Designing a minibinder against bleomycin resistance protein

The target, bleomycin resistance protein: MTDHAAPNLPSRDLDVTVAFYAAFGFEVAYRDDGWLVMHRGGLRLEFFAFPDLVPEHSSFMCSVRVDDVDELYGRIRQTGVVESDAGFPRLHPVRRQPWGQRAGFLIDPDGTQLNLIENVS

The starting binder, 82 residues long: RRKYRNLSAAERAKALNEILALLREAKENFDDKSDEEIEAAIEEGEDLLENMPAESPAEQDKALAIVHLILNLRYRLAARRR

Predicted complex (target, then binder):
Amino acid sequence: MTDHAAPNLPSRDLDVTVAFYAAFGFEVAYRDDGWLVMHRGGLRLEFFAFPDLVPEHSSFMCSVRVDDVDELYGRIRQTGVVESDAGFPRLHPVRRQPWGQRAGFLIDPDGTQLNLIENVS
Amino acid sequence: RRKYRNLSAAERAKALNEILALLREAKENFDDKSDEEIEAAIEEGEDLLENMPAESPAEQDKALAIVHLILNLRYRLAARRR
Repeated sequence: MTDHAAPNLPSRDLDVTVAFYAAFGFEVAYRDDGWLVMHRGGLRLEFFAFPDLVPEHSSFMCSVRVDDVDELYGRIRQTGVVESDAGFPRLHPVRRQPWGQRAGFLIDPDGTQLNLIENVS
Repeated sequence: RRKYRNLSAAERAKALNEILALLREAKENFDDKSDEEIEAAIEEGEDLLENMPAESPAEQDKALAIVHLILNLRYRLAARRR
């Protein structure tokens, strides 16, 4: 096995989380009543049940580093997630951020921020 | 705006940590702050992001955390104004 770390993120409803992430290419690797593991290529996300979470008060965040951030962003857009300052879920567009990274942001249904970051070659 | 130019690595770390603390305080005490106070905190964070380079991985990660706080505060302002 290769050393790695995996984010553990909250979910108010694991069925909603599965449906949301599967729509842009994640697949279920493990599921029970309190835990969910999903993969998309080399990306691994784990979710734990947190039914009392208030999305607007959440501090959960995870960086997702990919070679083709525009492709990933486009797949998320195709599922119907809108660019907006409001809503769970919502998107913020990919652009070269002032600090130099190409990044966009997905806020998932539970208020978790995924930083969608283009890998540096 | 220009207070973030020509900073040493130590000065950048202090500036990033101060902005993180400012924005975190605004989030934790959101209900007790006016729209203008929240907007001022957001503007401080945006000014840092626009004007201070983030060259190290730690500086980049702090910039992403600042974005996280700003996007949350903007959401909560929009929700309160409805």

The target site spans strands bearing Arg65, Arg90, His92 and Phe105, a short helix bearing Glu56, and loops bearing Ser58, Ser59, Phe88 and Trp99. The binder meets it mainly through helix 3. All structures and outcomes here are computed predictions about the interface, not measurements. Each variant is made from the running best, initially the starting binder.

Binder Lys27, in helix 1, hydrogen-bonds to target Ser59 and the Ser58 backbone. Which is predicted to bind more strongly, Lys27His or the running best? The running best. The variant cannot be placed reliably on the target, so it is only a guess that histidine lacks the reach for those bonds.

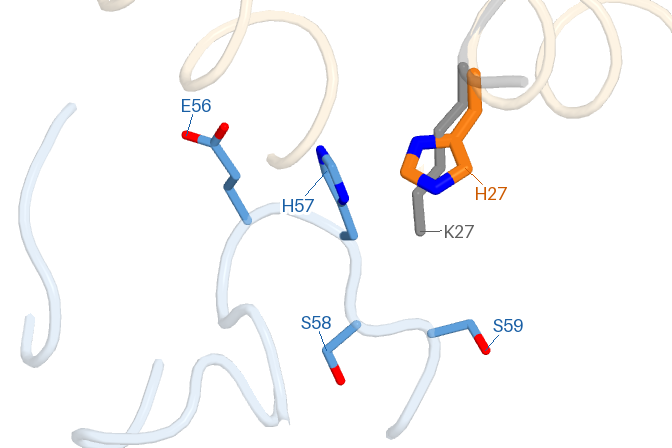
Lys27His near target Ser58 and Ser59, with the old side chain gray, the new one orange and target residues blue. Throughout, dashed lines are the polar contacts of just the one model drawn; the description keeps to bonds found in a majority of the models.

In helix 3, binder Leu64 rests on target Phe105, Asn115 and Ile117, Val67 on target Trp99 and Phe105, and Arg76 grazes target Glu56 and His57. Leu64Met/Val67Ile/Arg76Leu: keep or toss? Toss; predicted binding worsens. No dependable complex emerges, and no single swap can be blamed.

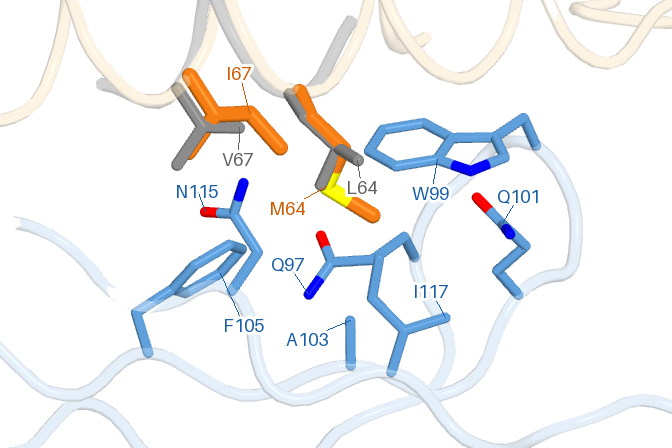
Leu64Met and Val67Ile beside target Trp99, Phe105 and Asn115.

How does Val67Leu alone fare, where the binder's valine meets target Trp99 and Phe105? It is predicted to fare worse. Its placement is uncertain, but leucine is also hydrophobic, so size or shape may be the trouble.

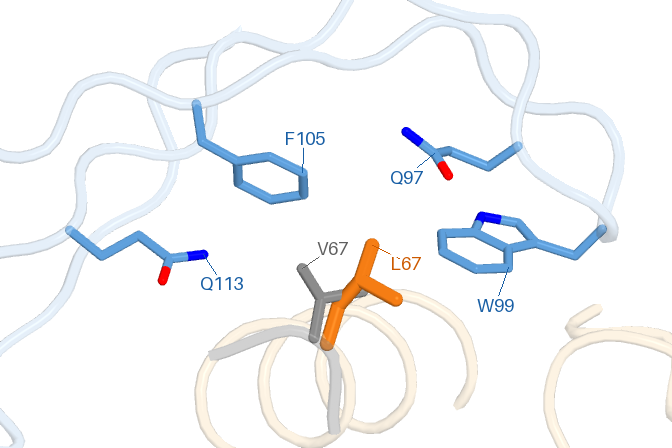
Val67Leu beside target Trp99 and Phe105.

Binder Tyr75, in helix 3, lies against target Glu56, Ala86, Phe88 and Arg90. With Tyr75Asp, would the modelled binder hold on more firmly? Yes, far more firmly by prediction, and this becomes the running best. Asp75 still touches target Phe88 and forms a salt bridge with Arg90, a pairing of opposite charges that probably explains the gain. Binder Gln60 and Leu64 also reach target Trp99, and binder His68 bonds to the target's Phe60 backbone.

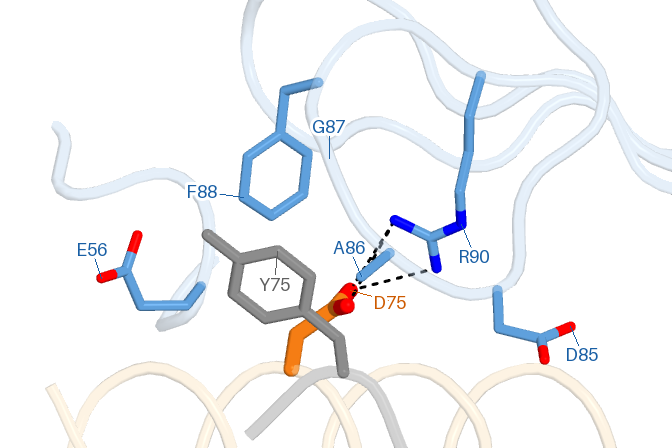
Tyr75Asp among target Glu56, Phe88 and Arg90.

Binder Ala54, in a loop, touches target Trp99. In helix 3, Ala65 skims target Met61 and Asn72 hydrogen-bonds to the target backbone at Glu56 and Ser58. If the binder carried Ala54Val/Ala65Ser/Asn72Asp, would predicted binding strengthen? No, it is expected to weaken greatly. Val54 and Ser65 keep the old contacts, but Asp72 loses the backbone bonds. It is the likeliest culprit, since aspartate cannot donate to a carbonyl and may repel target Glu56.

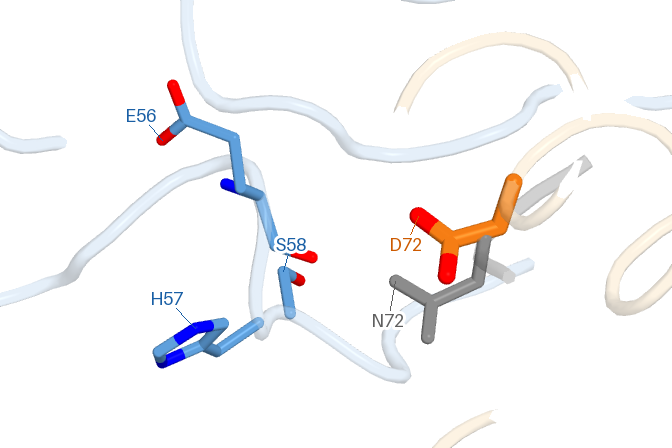
Asn72Asp near target Glu56, His57 and Ser58.

Binder His68, midway along helix 3, nestles against target Ser59, Met61 and Gln113 and bonds to the Phe60 backbone. Would His68Tyr make a stronger or weaker binder? Much weaker, in the prediction. Tyrosine keeps the packing partners but bonds to the target's Ser58 and Ser59 backbone instead, while binder Asn72 loses its bond to Ser58. The larger ring may unsettle its neighbours.

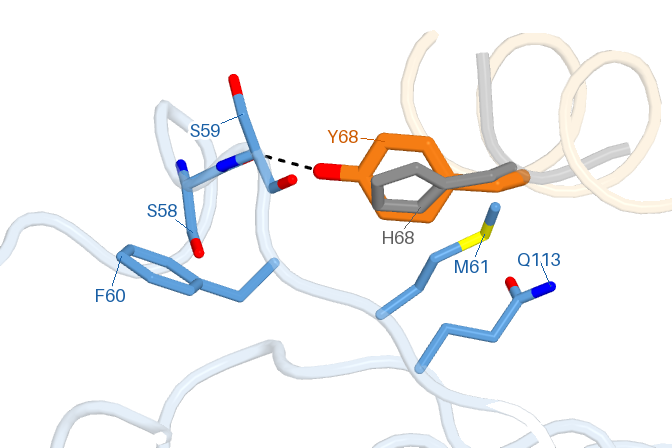
His68Tyr beside target Ser59, Phe60, Met61 and Gln113.

Binder Leu49 in helix 2 and Ala63 in helix 3 touch target Trp99, while Asp75 pairs with target Arg90. Rank Leu49Ile/Ala63Tyr/Asp75Gln against the running best: which comes first? The running best is predicted to bind far more strongly. Ile49 and Tyr63 still meet target Trp99, though binder Ala54 and Leu64 no longer do, and Gln75 trades the salt bridge for a hydrogen bond. Either loss could matter.

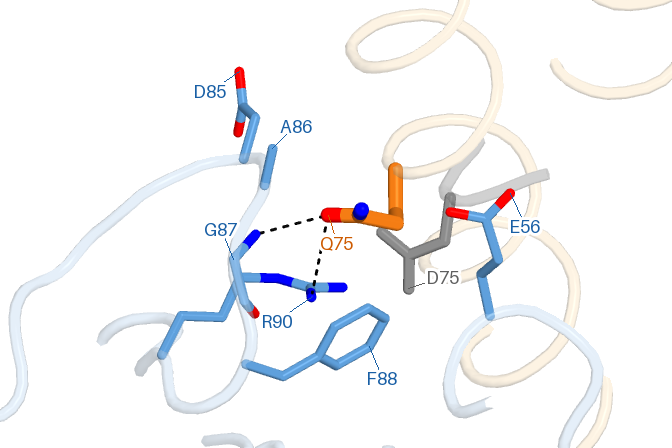
Asp75Gln near target Gly87, Phe88 and Arg90.

Binder Leu71, in helix 3, touches target His92, Asn72 bonds to the target backbone, and the terminal Arg82 forms a salt bridge with target Glu56. Leu71Phe/Asn72Asp/Arg82Leu: keep or toss? Toss; computed binding worsens. Phe71 adds contact with target Phe105 and Gln113, but Asp72 loses the backbone bonds and Leu82 leaves the target. These polar losses may outweigh the added packing.

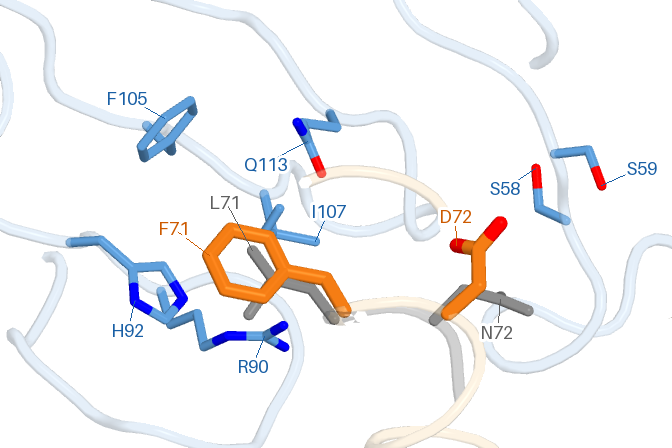
Leu71Phe and Asn72Asp with target Ser58, His92, Phe105 and Gln113.

Binder Ala54, Leu71 and Asp75 meet target Trp99, His92 and Arg90, respectively. How does Ala54Gly/Leu71Pro/Asp75Lys fare? Far worse, by prediction, with no trustworthy bound arrangement. Proline could distort helix 3 and lysine could repel target Arg90, though neither is tested alone.

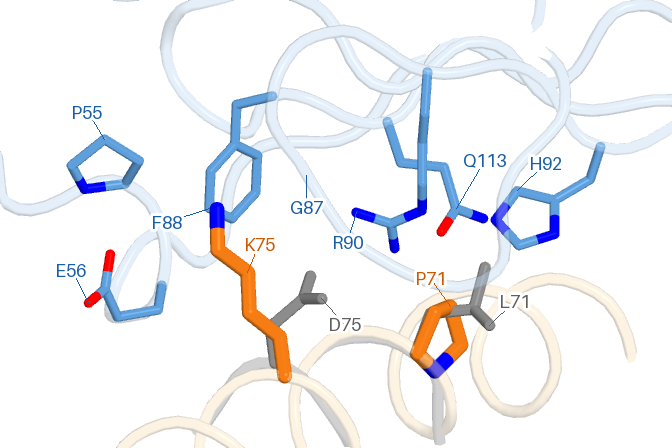
Asp75Lys and Leu71Pro, laid onto the earlier design's pose, near target Arg90 and His92.

Binder Asp75 touches target Phe88 as well as pairing with Arg90. With Asp75Glu, would the binder hold on more firmly? No, less firmly in the model. The salt bridge survives, but the longer side chain brings its charge close to target Glu56, so repulsion is a plausible cost.

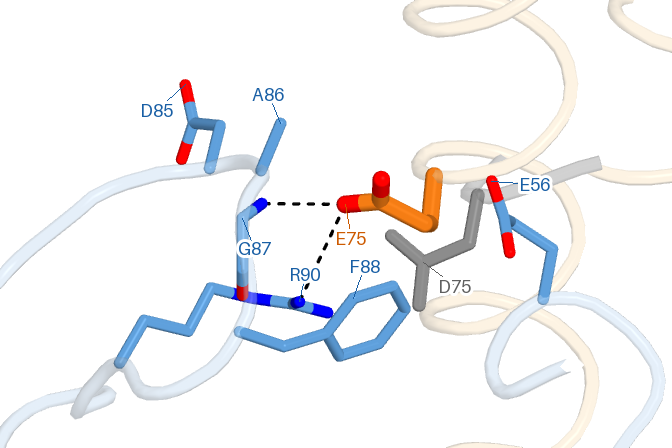
Asp75Glu among target Glu56, Phe88 and Arg90.

Binder Asn6, in a loop, and Arg12, in helix 1, make no lasting target contact, unlike the salt-bridged Asp75. If the binder carried Asn6Gly/Arg12Lys/Asp75His, would binding strengthen? No, it is predicted to weaken. Gly6 and Lys12 stay off the interface. His75 touches target Glu56, Ala86 and Phe88 and bonds to the Gly87 backbone, which apparently cannot replace the bridge to Arg90.

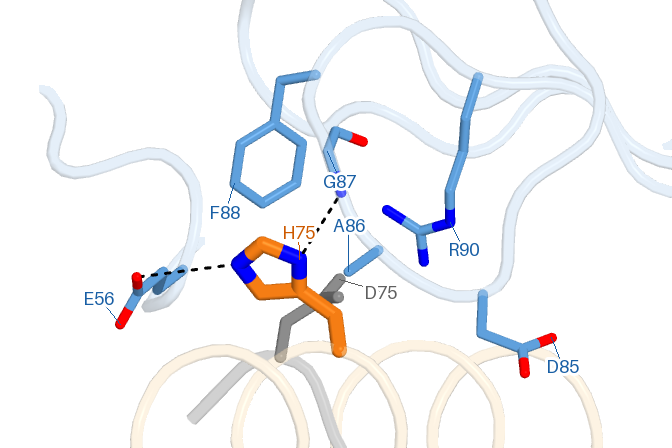
Asp75His near target Glu56, Gly87 and Arg90.

Binder Ala54 touches target Trp99, His68 sits against target Ser59, Met61 and Gln113, and Leu71 meets target His92. Would you call Ala54Lys/His68Met/Leu71Met stronger or weaker? Far weaker, as computed. The complex is too uncertain to show why, although the earlier tyrosine result makes the loss of His68 a suspect.

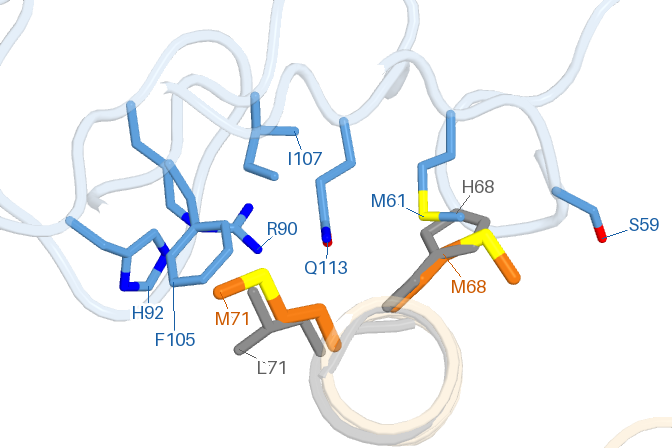
His68Met and Leu71Met beside target Met61, His92 and Gln113.

Binder Leu71 touches target His92, Asn72 bonds to the target's Glu56 and Ser58 backbone, and Ala79, late in helix 3, rests on target Glu56. Which binds more strongly, Leu71Phe/Asn72Lys/Ala79Val or the running best? The variant is predicted to, and it becomes the running best. Phe71 spreads across target His92, Phe105 and Gln113, Lys72 bonds to the target backbone at Pro55, Ser58 and Gly111, and Val79 stays on target Glu56. Lysine's reach and positive charge should suit backbone carbonyls. Phe71 also appears in a losing variant, and no swap here earns the credit alone.

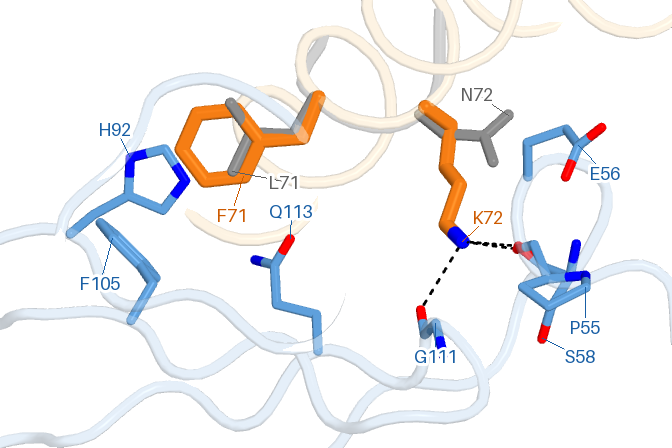
Asn72Lys and Leu71Phe with target Pro55, Ser58, His92, Phe105 and Gly111.

Binder Lys27 now bonds to target Ser59 and the His57 backbone, while the binder's loop residues Ser8 and Pro53 have no regular target partner. Ser8Asn/Lys27Ala/Pro53Lys: keep or toss? Either; predicted binding is about the same, and the running best stays. Ala27 loses the bonds, Lys53 brushes target Pro98 and Trp99, and binder Ala54 gains a backbone bond to that tryptophan. Lys27 may be dispensable, or its loss offset.

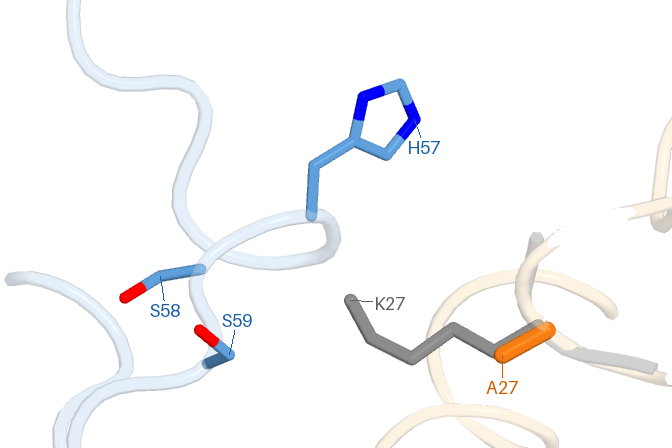
Lys27Ala near target His57, Ser58 and Ser59.

Binder Leu20 and Glu28, in helix 1, lie off the interface, as does Pro53. How does Leu20Ile/Glu28Ala/Pro53Lys fare? About equally in the prediction, so it is not carried forward. Binder Ala54 again gains its backbone bond to target Trp99, while binder Gln60 and Leu64 lose contact with that residue, perhaps an even trade.

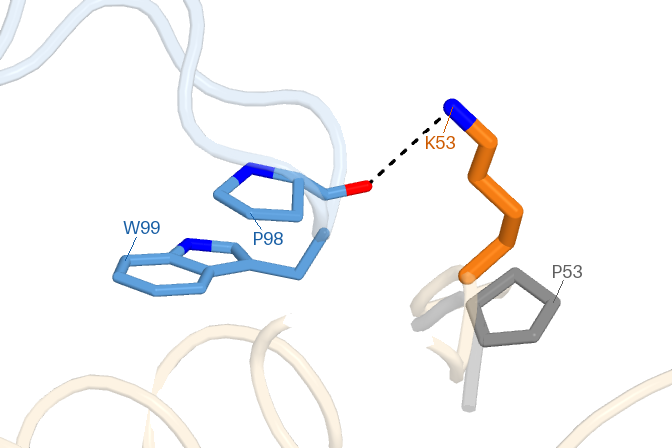
Pro53Lys beside target Pro98 and Trp99.

Binder Asp75 now touches target Glu56 and Phe88 and still pairs with Arg90. With Asp75Ser, would the binder hold on more firmly? No, far less firmly by prediction. No reliable placement is found, but a short, neutral serine cannot form the salt bridge, which again points to the charge.

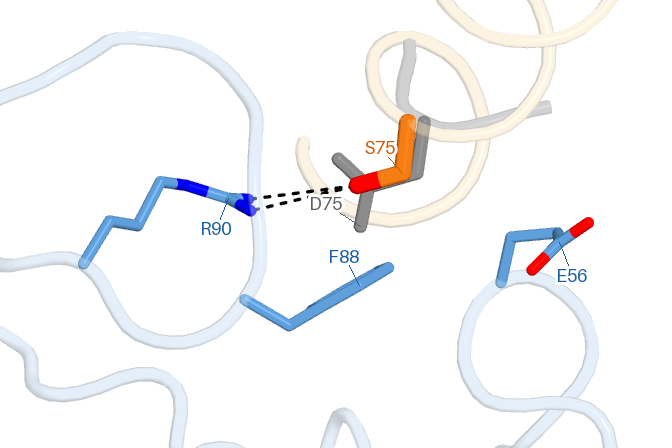
Asp75Ser among target Glu56, Phe88 and Arg90.

In helix 2, binder Leu49 touches target Trp99 and Glu50 grazes target Pro98. Binder Arg76 lies against target Glu56 and bonds to His57. If the binder carried Leu49Ile/Glu50Leu/Arg76Asn, would binding strengthen? No, it is expected to stay about the same, leaving the running best unchanged. Ile49 meets target Pro98 and Trp99, Leu50 remains peripheral, and Asn76 bonds to the target's Glu56 backbone. These positions seem tolerant.

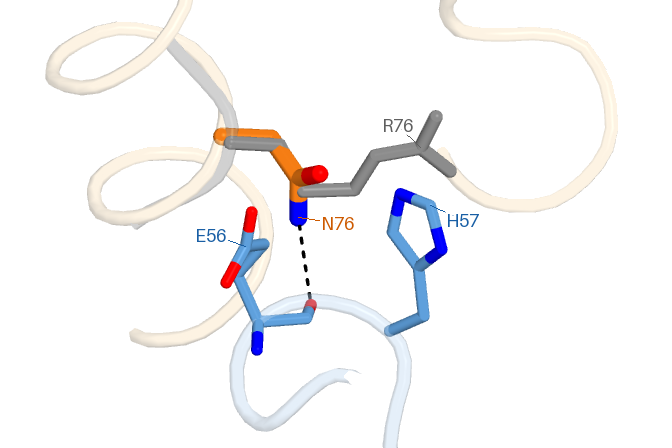
Arg76Asn beside target Glu56 and His57.

Binder Leu64 and Val67 both press against target Trp99 and Phe105, while Glu50 skims target Pro98. Would Glu50Gln/Leu64Met/Val67Leu make a stronger or weaker binder? Much weaker, as modelled. The contacts do not explain it: the old ones persist, Gln50 settles on target Pro98, and Met64 adds target Ile117. Val67Leu also loses on its own, so a poor fit there is plausible.

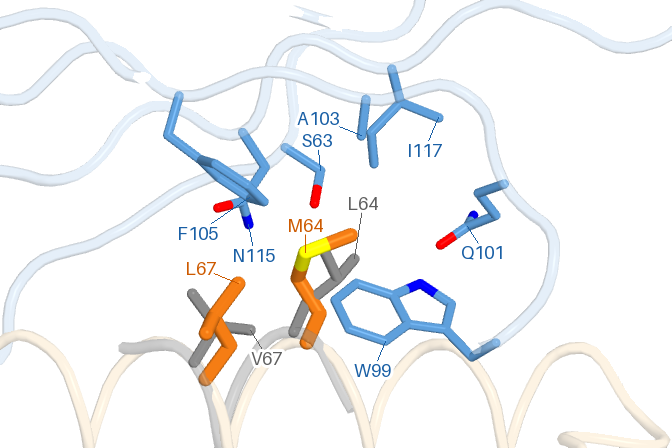
Leu64Met and Val67Leu beside target Trp99, Phe105 and Ile117.

Binder Leu49 and Ala63 touch target Trp99, and Val79 touches target Glu56. Rank Leu49Phe/Ala63Leu/Val79Ile against the running best: which comes first? The running best has the stronger predicted binding. The larger side chains keep their partners, and Phe49 adds target Pro98, but binder Gln60 slips off target Trp99. Crowding is one possible reason.

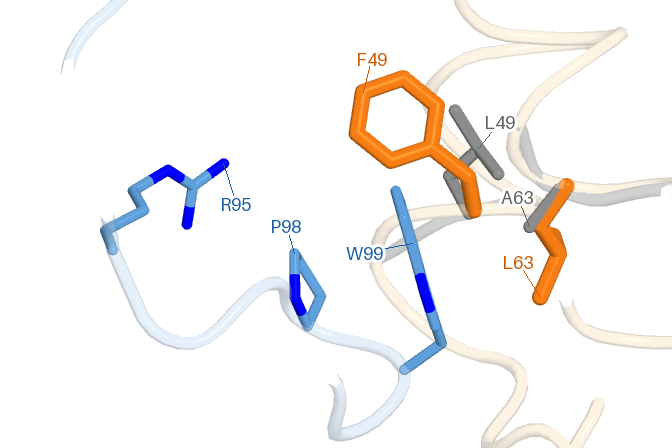
Leu49Phe and Ala63Leu near target Pro98 and Trp99.

The best design overall carries Leu71Phe/Asn72Lys/Tyr75Asp/Ala79Val and is predicted, with a confidently modelled interface, to bind far better than the start.

Its sequence: RRKYRNLSAAERAKALNEILALLREAKENFDDKSDEEIEAAIEEGEDLLENMPAESPAEQDKALAIVHLIFKLRDRLAVRRR

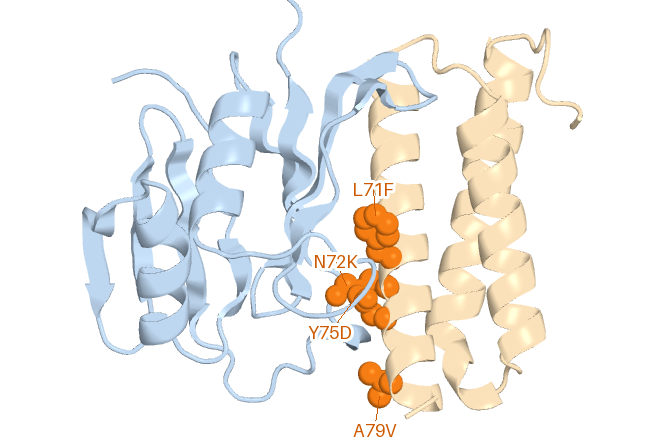
The final complex, with the target pale blue, the binder pale orange and side chains that differ from the start as orange spheres.

The predictions favor an interface carried by binder helix 3. The clearest preference is for aspartate at 75, a short acid that pairs with target Arg90. Even glutamate does worse, as does every variant with a neutral or positive residue there. Phenylalanine at 71 over target His92 and Phe105, lysine at 72 donating to the target backbone, and valine at 79 are favored as a set. Both variants with aspartate at 72 lose, though each has other swaps.

The predictions also favor keeping binder His68 against target Ser59, Met61 and Gln113, and the compact Val67, with Leu64 nearby, against target Trp99 and Phe105. Binder Asp61 pairs with target Arg65 but is never varied, while binder positions 50, 53 and 76 appear more forgiving. On this computed evidence, the things to avoid are larger side chains at 67 and 68, losing the short acid at 75 and, less certainly, an acid at 72, proline within helix 3 and added bulk around target Trp99.